A tyrosine on one strand of the head-tail joining protein meets all three binding loops of the starting nanobody. Around it, this target offers a mix of hydrophobic side chains, charged groups and accessible backbone.

Target sequence: MRMKPVHFFALEVVDRDELNNPIYEPVPIGSYKGILTQWSLEEIAVMDREVLETHQKLLTDAPRSVLERAERVEIEGVSYAITDLKKDFRRWRLCHVKADEP

Starting nanobody: ELQLVESGGGLVQAGGSLTVSCAASGDTIRNSLVGWSRQAPGKERELVAEIRRNGATYYADTVKGRFTISRDNAKNTLYLQMNSLKPEDTAMYYCAAVNVYRFRVKTHWGQGTQVTVSG

Modelled complex:
Amino acid sequence: MRMKPVHFFALEVVDRDELNNPIYEPVPIGSYKGILTQWSLEEIAVMDREVLETHQKLLTDAPRSVLERAERVEIEGVSYAITDLKKDFRRWRLCHVKADEP
Amino acid sequence: ELQLVESGGGLVQAGGSLTVSCAASGDTIRNSLVGWSRQAPGKERELVAEIRRNGATYYADTVKGRFTISRDNAKNTLYLQMNSLKPEDTAMYYCAAVNVYRFRVKTHWGQGTQVTVSG
Repeated sequence: MRMKPVHFFALEVVDRDELNNPIYEPVPIGSYKGILTQWSLEEIAVMDREVLETHQKLLTDAPRSVLERAERVEIEGVSYAITDLKKDFRRWRLCHVKADEP
Repeated sequence: ELQLVESGGGLVQAGGSLTVSCAASGDTIRNSLVGWSRQAPGKERELVAEIRRNGATYYADTVKGRFTISRDNAKNTLYLQMNSLKPEDTAMYYCAAVNVYRFRVKTHWGQGTQVTVSG
């Protein structure tokens, strides 16, 4: 199992427009290790086909506080939305991610 | 495409309470930053409250302690509970959902619901 660098981002207000609406941008909040893993047979059996085709599992050593704040992760130059945060298993944390569309 | 529809606005007496709702359709808001803004006549739009995917909240100082934002992901709906209402809270209330697509930010707005506080 080869862990790779993973970079987490949160949405923050960085400016306001002329109508005073917030302008949000992704802001880096930490870099850790992680790996994209396969869906289990149990997950395949209960998950939406569209979700299975568009989402992946990420195992990471990022702290819970980072994962709870993060909205996006970058892995090997590919940007993913964090769509679900699963319960911890010891020192590793599992989340579901979806690659951005072109 | 994600669409947002506010409801629950109306006329209420000062000191009263009101809940406004924002029903989302066409996509889920489960992973969005969502919130409420308001605009009174002749004033700038004001961010009132936000709630992030993880439940972390923000409130404007003018409503802190009186308003509570919440979301129900199963119903794909955002709520704003407004207590101890004042005439200054009179405004059109808009819900918003903020999504990111390849680091491009897109904010979806509803049409608004009017809240009027008399007295």

Every structure and outcome here is computed, and none is measured. Numbering runs sequentially along each chain rather than by an antibody scheme. The baseline is the best design so far, and a variant's mutations carry forward only if it replaces that baseline.

Binder Leu33 and Val98 rest on the target's Tyr24, with Leu33 also reaching Leu11, while binder Asn54 and Arg102 hydrogen-bond to target Glu68 and Asp100, respectively. Does predicted binding survive L33F+N54S+V98S+R102T intact? No, it weakens. No reliable pose emerges, so the cause is uncertain, though a small polar serine at 98 may cover the tyrosine ring poorly.

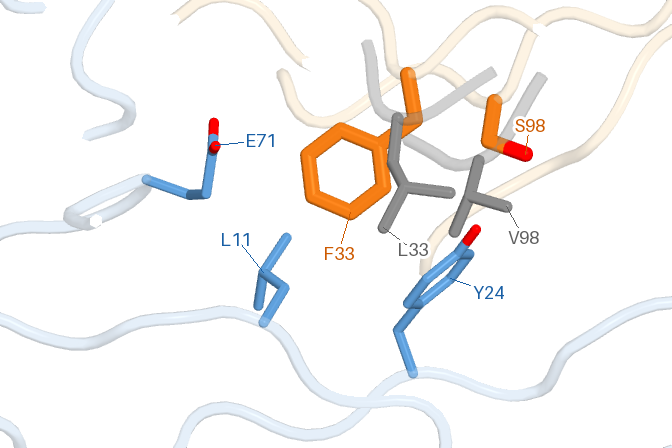
L33F and V98S near target Leu11, Tyr24 and Glu71, with old side chains gray, new ones orange and target residues blue. In every panel, a dashed line is a polar contact in that particular model; only those that persist from model to model count as bonds in the text.

In the binder's CDR2, Arg53 bonds to the backbone of target Ala70 and lies against Ile82, beside Asn54 and its contact with target Glu68. Is modelled binding preserved in the R53S+N54H variant? Yes, essentially preserved. The new side chains cannot be placed with confidence, and the baseline stays.

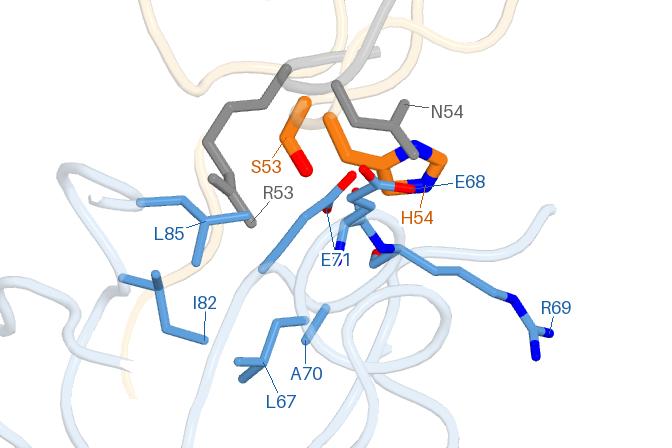
R53S and N54H, with the designs superposed, near target Glu68, Ala70, Glu71 and Ile82.

Binder Arg52 forms salt bridges with target Glu12 and Glu71, and Phe103 in CDR3 touches target Phe9, Pro26 and Ser79. Assume R52F+F103G is introduced: is binding predicted to drop? Yes, it is. The pose is uncertain, but giving up charge pairs and ring packing together may cost more than this particular interface can afford.

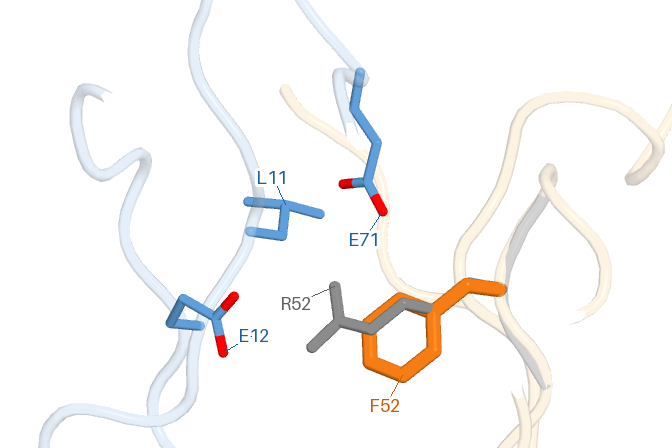
R52F, with the designs superposed, near target Leu11, Glu12 and Glu71.

Binder Leu33 and Glu50 both contact target Tyr24, the glutamate with a hydrogen bond. Binder Tyr101 grazes target Asp100, and Phe103 lies on target Phe9 and Pro26. L33R+E50Y+Y101D+F103Y: keep or toss? Toss; predicted binding worsens. With no dependable pose, one can only suspect that a charge at 33 suits the greasy surface of target Leu11 and Tyr24 badly.

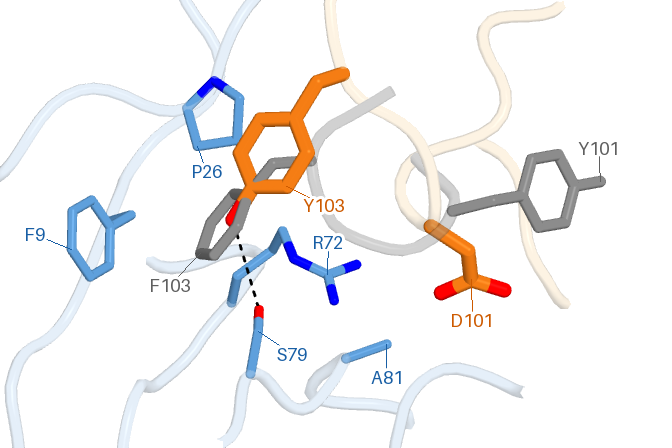
F103Y and Y101D near target Phe9, Pro26, Arg72 and Ser79.

Binder Arg102 runs along the target's tail, Asp100 to Pro102, next to Phe103 on its largely hydrophobic patch. Does R102Y+F103I outperform the baseline at predicted binding? No, they perform alike, and the baseline stays. The new contacts are unresolved, but the tie suggests that neither original side chain is indispensable.

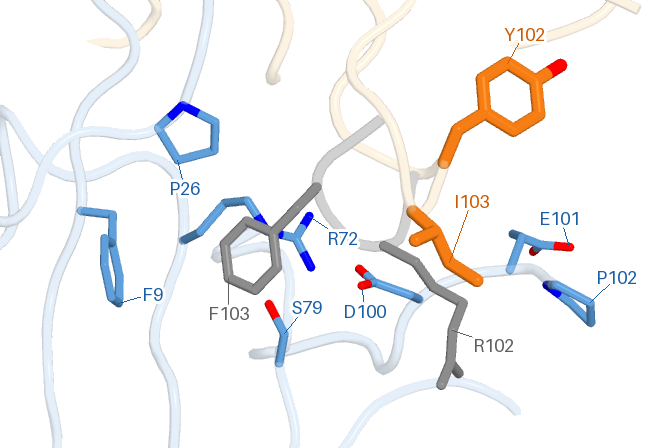
R102Y and F103I near target Phe9, Pro26, Asp100 and Pro102.

Binder Val100 sits against target Leu11 and Arg72, while Arg53 reaches target Ala70 and Ile82. Rank R53S+V100W against the baseline: which is predicted to bind more strongly? The variant appears stronger and becomes the baseline.

The pose shifts. Ser53 hydrogen-bonds to target Glu71 and the backbone of Ile82, and Trp100 spreads over target Leu11, Pro26, Glu71 and Arg72. Binder Arg30 gains a salt bridge to the target's Glu50, while the binder's own Glu50 loses its bond to Tyr24. A short hydroxyl side chain probably lets CDR2 approach the target backbone, and the broad indole adds packing, though their shares cannot be separated.

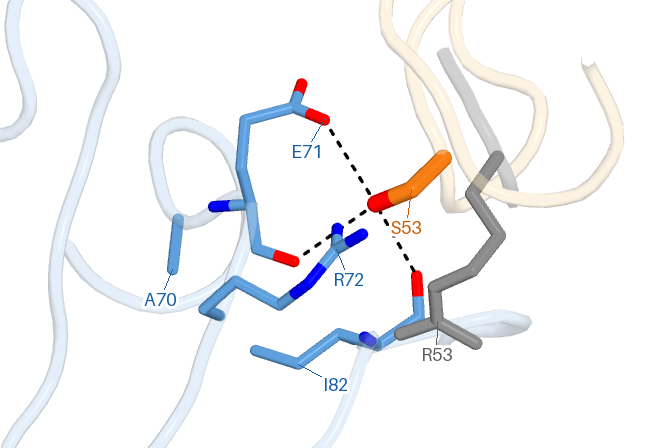
R53S, with the designs superposed, near target Ala70, Glu71, Arg72 and Ile82.

Binder Ser53 holds those hydrogen bonds, and Phe103 now lies against target Glu74 and Ser79. Does computed binding survive S53F+F103P intact? No, it weakens sharply. No trustworthy pose results. Phenylalanine lacks the hydroxyl and may be too bulky at 53, while proline could distort CDR3.

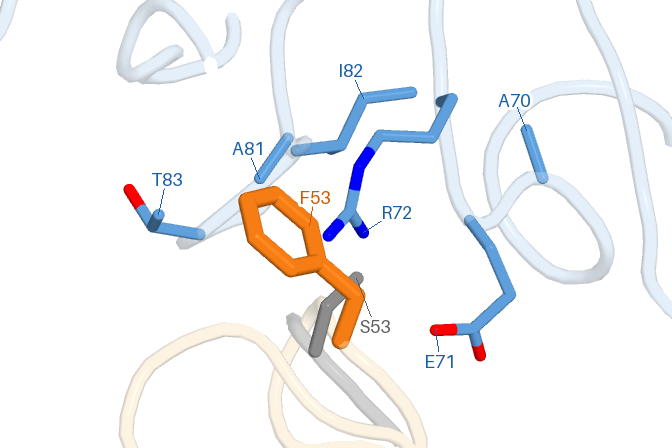
S53F, with the designs superposed, near target Glu71, Ala81 and Ile82.

Binder Asn54 pairs backbone to backbone with target Ile82 and touches Leu85, whereas binder Thr107 only brushes target Tyr24. Is predicted binding preserved in the N54H+T107N variant? Preserved and improved, so both mutations carry forward.

His54 fits among target Glu68, Ile82, Thr83 and Leu85 and bonds to the Ala70 backbone. Asn107 lies on target Ile23 and Tyr24 and bonds to the tyrosine's backbone. Both side chains combine packing with a backbone hydrogen bond, which plausibly outweighs the loss of binder Arg30's salt bridge.

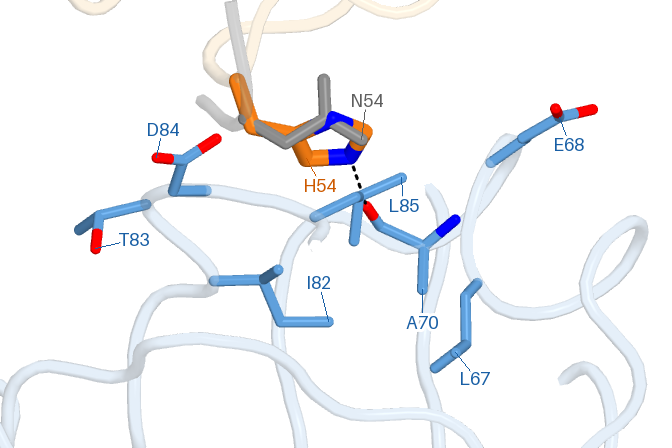
N54H near target Glu68, Ala70, Ile82, Thr83 and Leu85.

Binder Trp100 now covers target Phe9, Leu11, Pro26, Glu71 and Arg72, and binder Val105 shares Leu11 and Pro26. Assume W100I+V105T is introduced: is binding predicted to drop? Yes, and steeply. The pose is unreliable. Shrinking one side chain while making its partner polar may spoil their shared hydrophobic patch, although size alone need not be the cause.

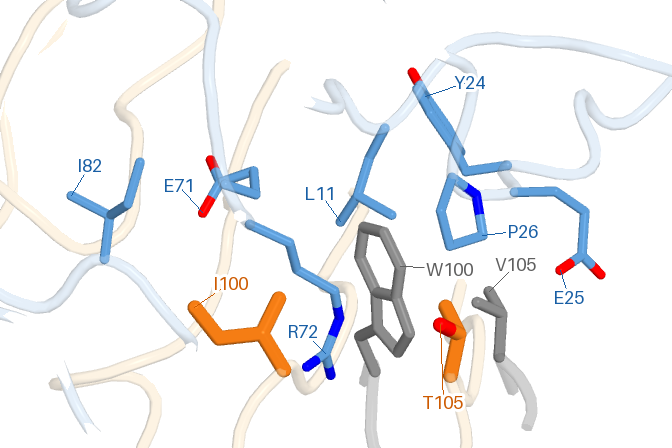
W100I and V105T near target Leu11, Pro26, Glu71 and Arg72.

At target Tyr24, binder Glu50 bonds to the side chain, Asn107 bonds to the backbone, and Ala96 is just within reach. E50S+A96E+N107Y: keep or toss? Toss; modelled binding worsens greatly. No clear pose is available, but losing the amide at 107 and forcing a charge in at 96 are both plausible costs.

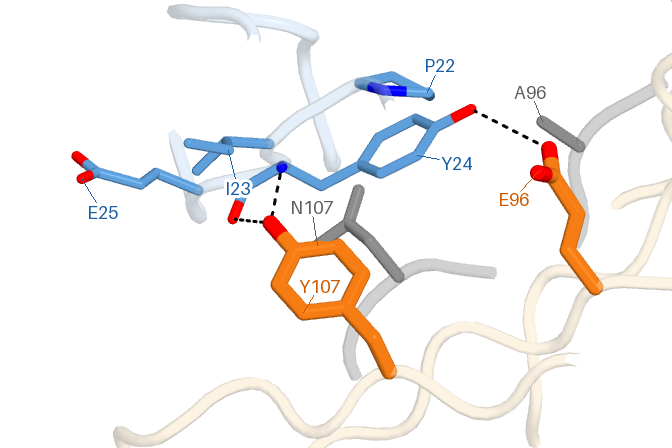
N107Y and A96E near target Pro22, Ile23, Tyr24 and Glu25.

Binder Glu50 bonds to target Tyr24, Ser53 bonds to target Glu71, and Arg102 leans on the target's tail. Does E50K+S53N+R102E outperform the baseline at predicted binding? No, it underperforms by a wide margin. Lys50 hardly reaches the tyrosine and Glu102 has no lasting contact, perhaps because target Asp100 and Glu101 repel it. Asn53 bonds to the target backbone but loses serine's bond to the Glu71 side chain, so any of the three could contribute.

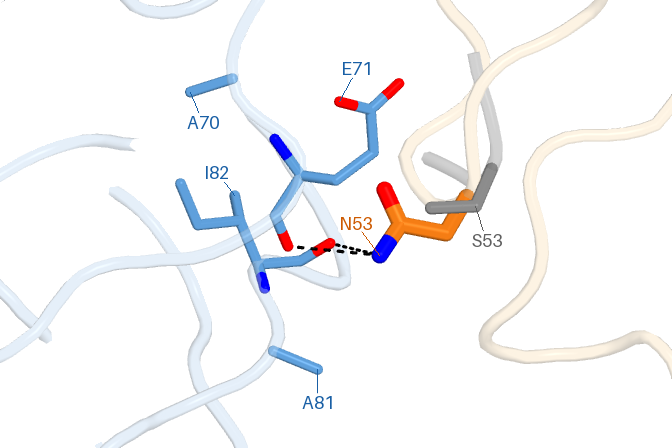
S53N near target Ala70, Glu71, Ala81 and Ile82.

Binder Arg52 lies on target Arg69 and Glu71, His54 sits between target Glu68 and Leu85, and Trp100 and Val105 cover target Leu11 and Pro26. Rank R52I+H54T+W100V+V105A against the baseline: which is expected to bind more strongly? Neither; they look equivalent, and the baseline stays.

Ile52 keeps the arginine's packing partners, Thr54 touches target Ile82 and Asp84, Val100 retains target Leu11 and Arg72, and Ala105 meets target Glu25. New backbone bonds from binder Ser53 to target Ile82 and from binder Tyr101 to target Glu101 may offset the reduced bulk.

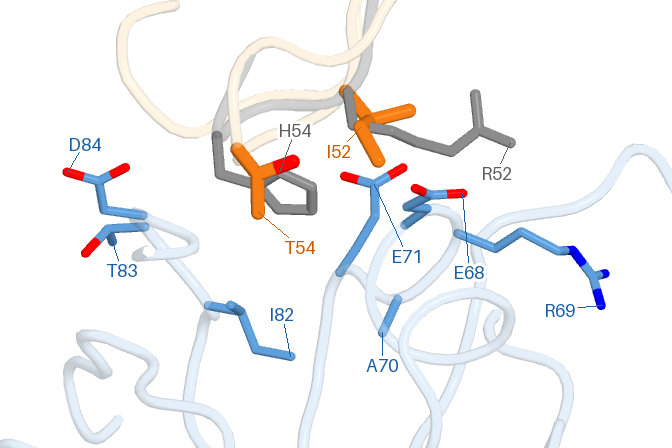
H54T and R52I near target Arg69, Glu71, Ile82 and Asp84.

Binder Leu33 and Val98 both press on target Leu11 and Tyr24, while Arg52 bonds to the backbone of target Arg69. Does predicted binding survive L33W+R52F+V98I intact? Yes, and it improves, making this the baseline.

Trp33 and Ile98 keep both partners, and the tryptophan extends to target Glu71. Phe52 lies on target Arg69 and Glu71. Larger hydrophobic side chains probably fill this region better, and phenylalanine avoids setting one positive charge beside another. The gain comes even though binder Glu50 loses its hydrogen bond to Tyr24.

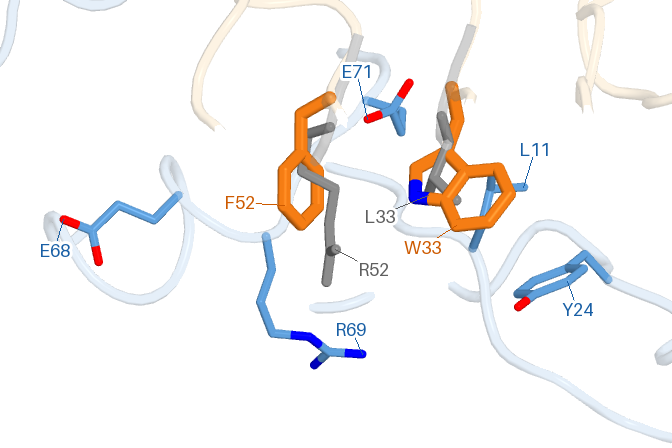
L33W and R52F near target Leu11, Tyr24, Arg69 and Glu71.

Binder Trp33 spans target Leu11, Tyr24 and Glu71. Binder His54 bonds to the backbone of target Leu67 and Glu68 and lies along Ile82 to Leu85, while binder Ala56 has no stable partner. Is computed binding preserved in the W33L+H54T+A56N variant? No, it is much reduced, and the pose is uncertain. Leu33 and Thr54 occur together in the earlier tied variant, so the context seems to matter: removing both rings may hurt more beside Phe52, or Asn56 may add a cost.

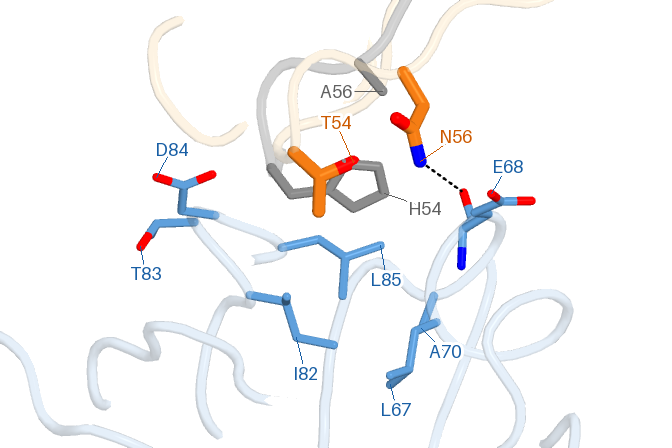
H54T and A56N near target Leu67, Glu68, Ile82 and Leu85.

Binder Ser53 bonds to target Glu71 and Ile82, and Val105 touches target Leu11 and Pro26. Assume S53I+V105P is introduced: is binding predicted to drop? Yes, heavily. Ile53 keeps its backbone bond to Glu71 but cannot make the hydroxyl's bonds. Pro105 retains only target Pro26, and binder Trp100 leaves target Phe9, Leu11 and Glu71, suggesting that both loops are disturbed.

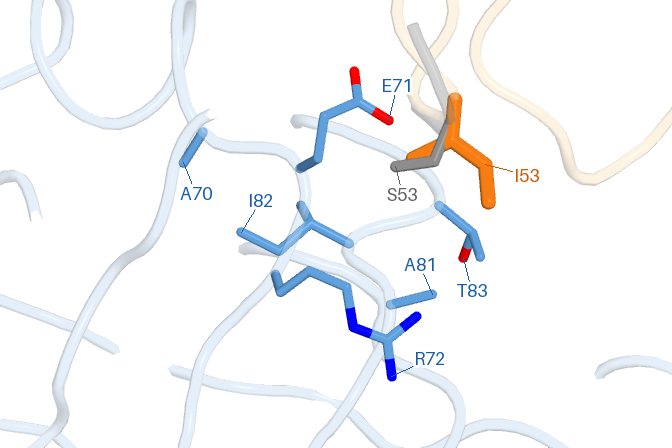
S53I near target Glu71, Arg72, Ala81 and Ile82.

Binder Phe52 rests on target Arg69 and Glu71, His54 bonds to the target backbone at Leu67, Glu68 and Ile82, and Phe103 touches target Glu74 and Ser79. F52H+H54Y+F103L: keep or toss? Toss; predicted binding worsens. His52 bonds to target Glu71 but leaves Arg69, and Leu103 adds target Phe9 and Arg72. Tyr54 keeps the histidine's packing without its hydrogen bonds, which hints that ring bulk alone is not enough there.

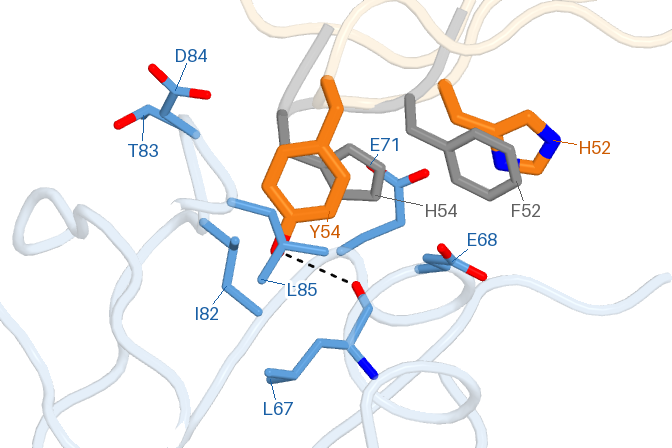
H54Y and F52H near target Glu68, Glu71, Ile82 and Leu85.

Binder Ala56 and Tyr58 make no consistent contact, Phe103 touches target Glu74 and Ser79, and Val105 touches target Leu11 and Pro26. Does A56K+Y58R+F103G+V105A outperform the baseline at predicted binding? Yes, it does, and all four mutations are kept.

Gly103 bonds through its backbone to target Asp100, Ala105 only skims the target, and Lys56 and Arg58 find no steady partners. Binder His54 gains a bond to the target's Ala70 backbone and Trp109 reaches target Tyr24, while Trp100 loses some packing. These contacts do not clearly explain the gain. A more flexible CDR3, or added positive charge facing an acidic region, might contribute.

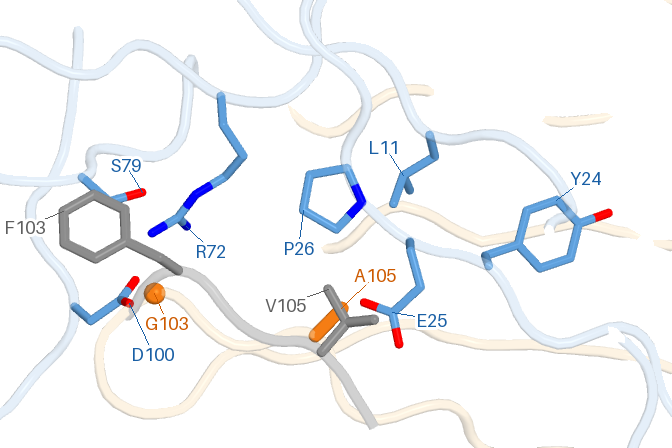
F103G and V105A near target Tyr24, Pro26, Ser79 and Asp100.

This last variant is the best overall, with a confidently modelled interface and far better predicted binding than the start. It carries L33W+R52F+R53S+N54H+A56K+Y58R+V98I+V100W+F103G+V105A+T107N.

Final sequence: ELQLVESGGGLVQAGGSLTVSCAASGDTIRNSWVGWSRQAPGKERELVAEIFSHGKTRYADTVKGRFTISRDNAKNTLYLQMNSLKPEDTAMYYCAAINWYRGRAKNHWGQGTQVTVSG

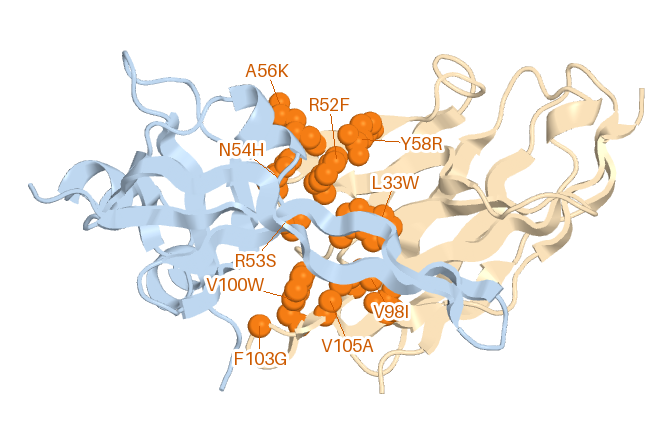
The final complex, with the target pale blue, the binder pale orange and side chains that differ from the start as orange spheres.

The predictions favor hydrophobic cover over target Leu11, Tyr24 and Pro26, supplied by binder Trp33, Ile98 and Trp100, with a nonpolar residue at 52 against target Arg69 and Glu71. They also favor polar side chains that reach the target backbone: a small serine at 53 by Glu71 and Ile82, a histidine at 54 that both packs and bonds, and an asparagine at 107 by Tyr24. Framework Arg45 and Trp109 extend the interface over target Asn21 and Pro22. Binder positions 103 and 105 can be small, and 56 and 58 accept positive charge.

The predictions disfavor variants that enlarge Ser53, put proline at 103 or 105, replace binder Glu50, add charge at 33 or 96, or set acidic residues against the target's acidic tail. Because every variant combines mutations, each of these preferences is an inference that depends on the surrounding design.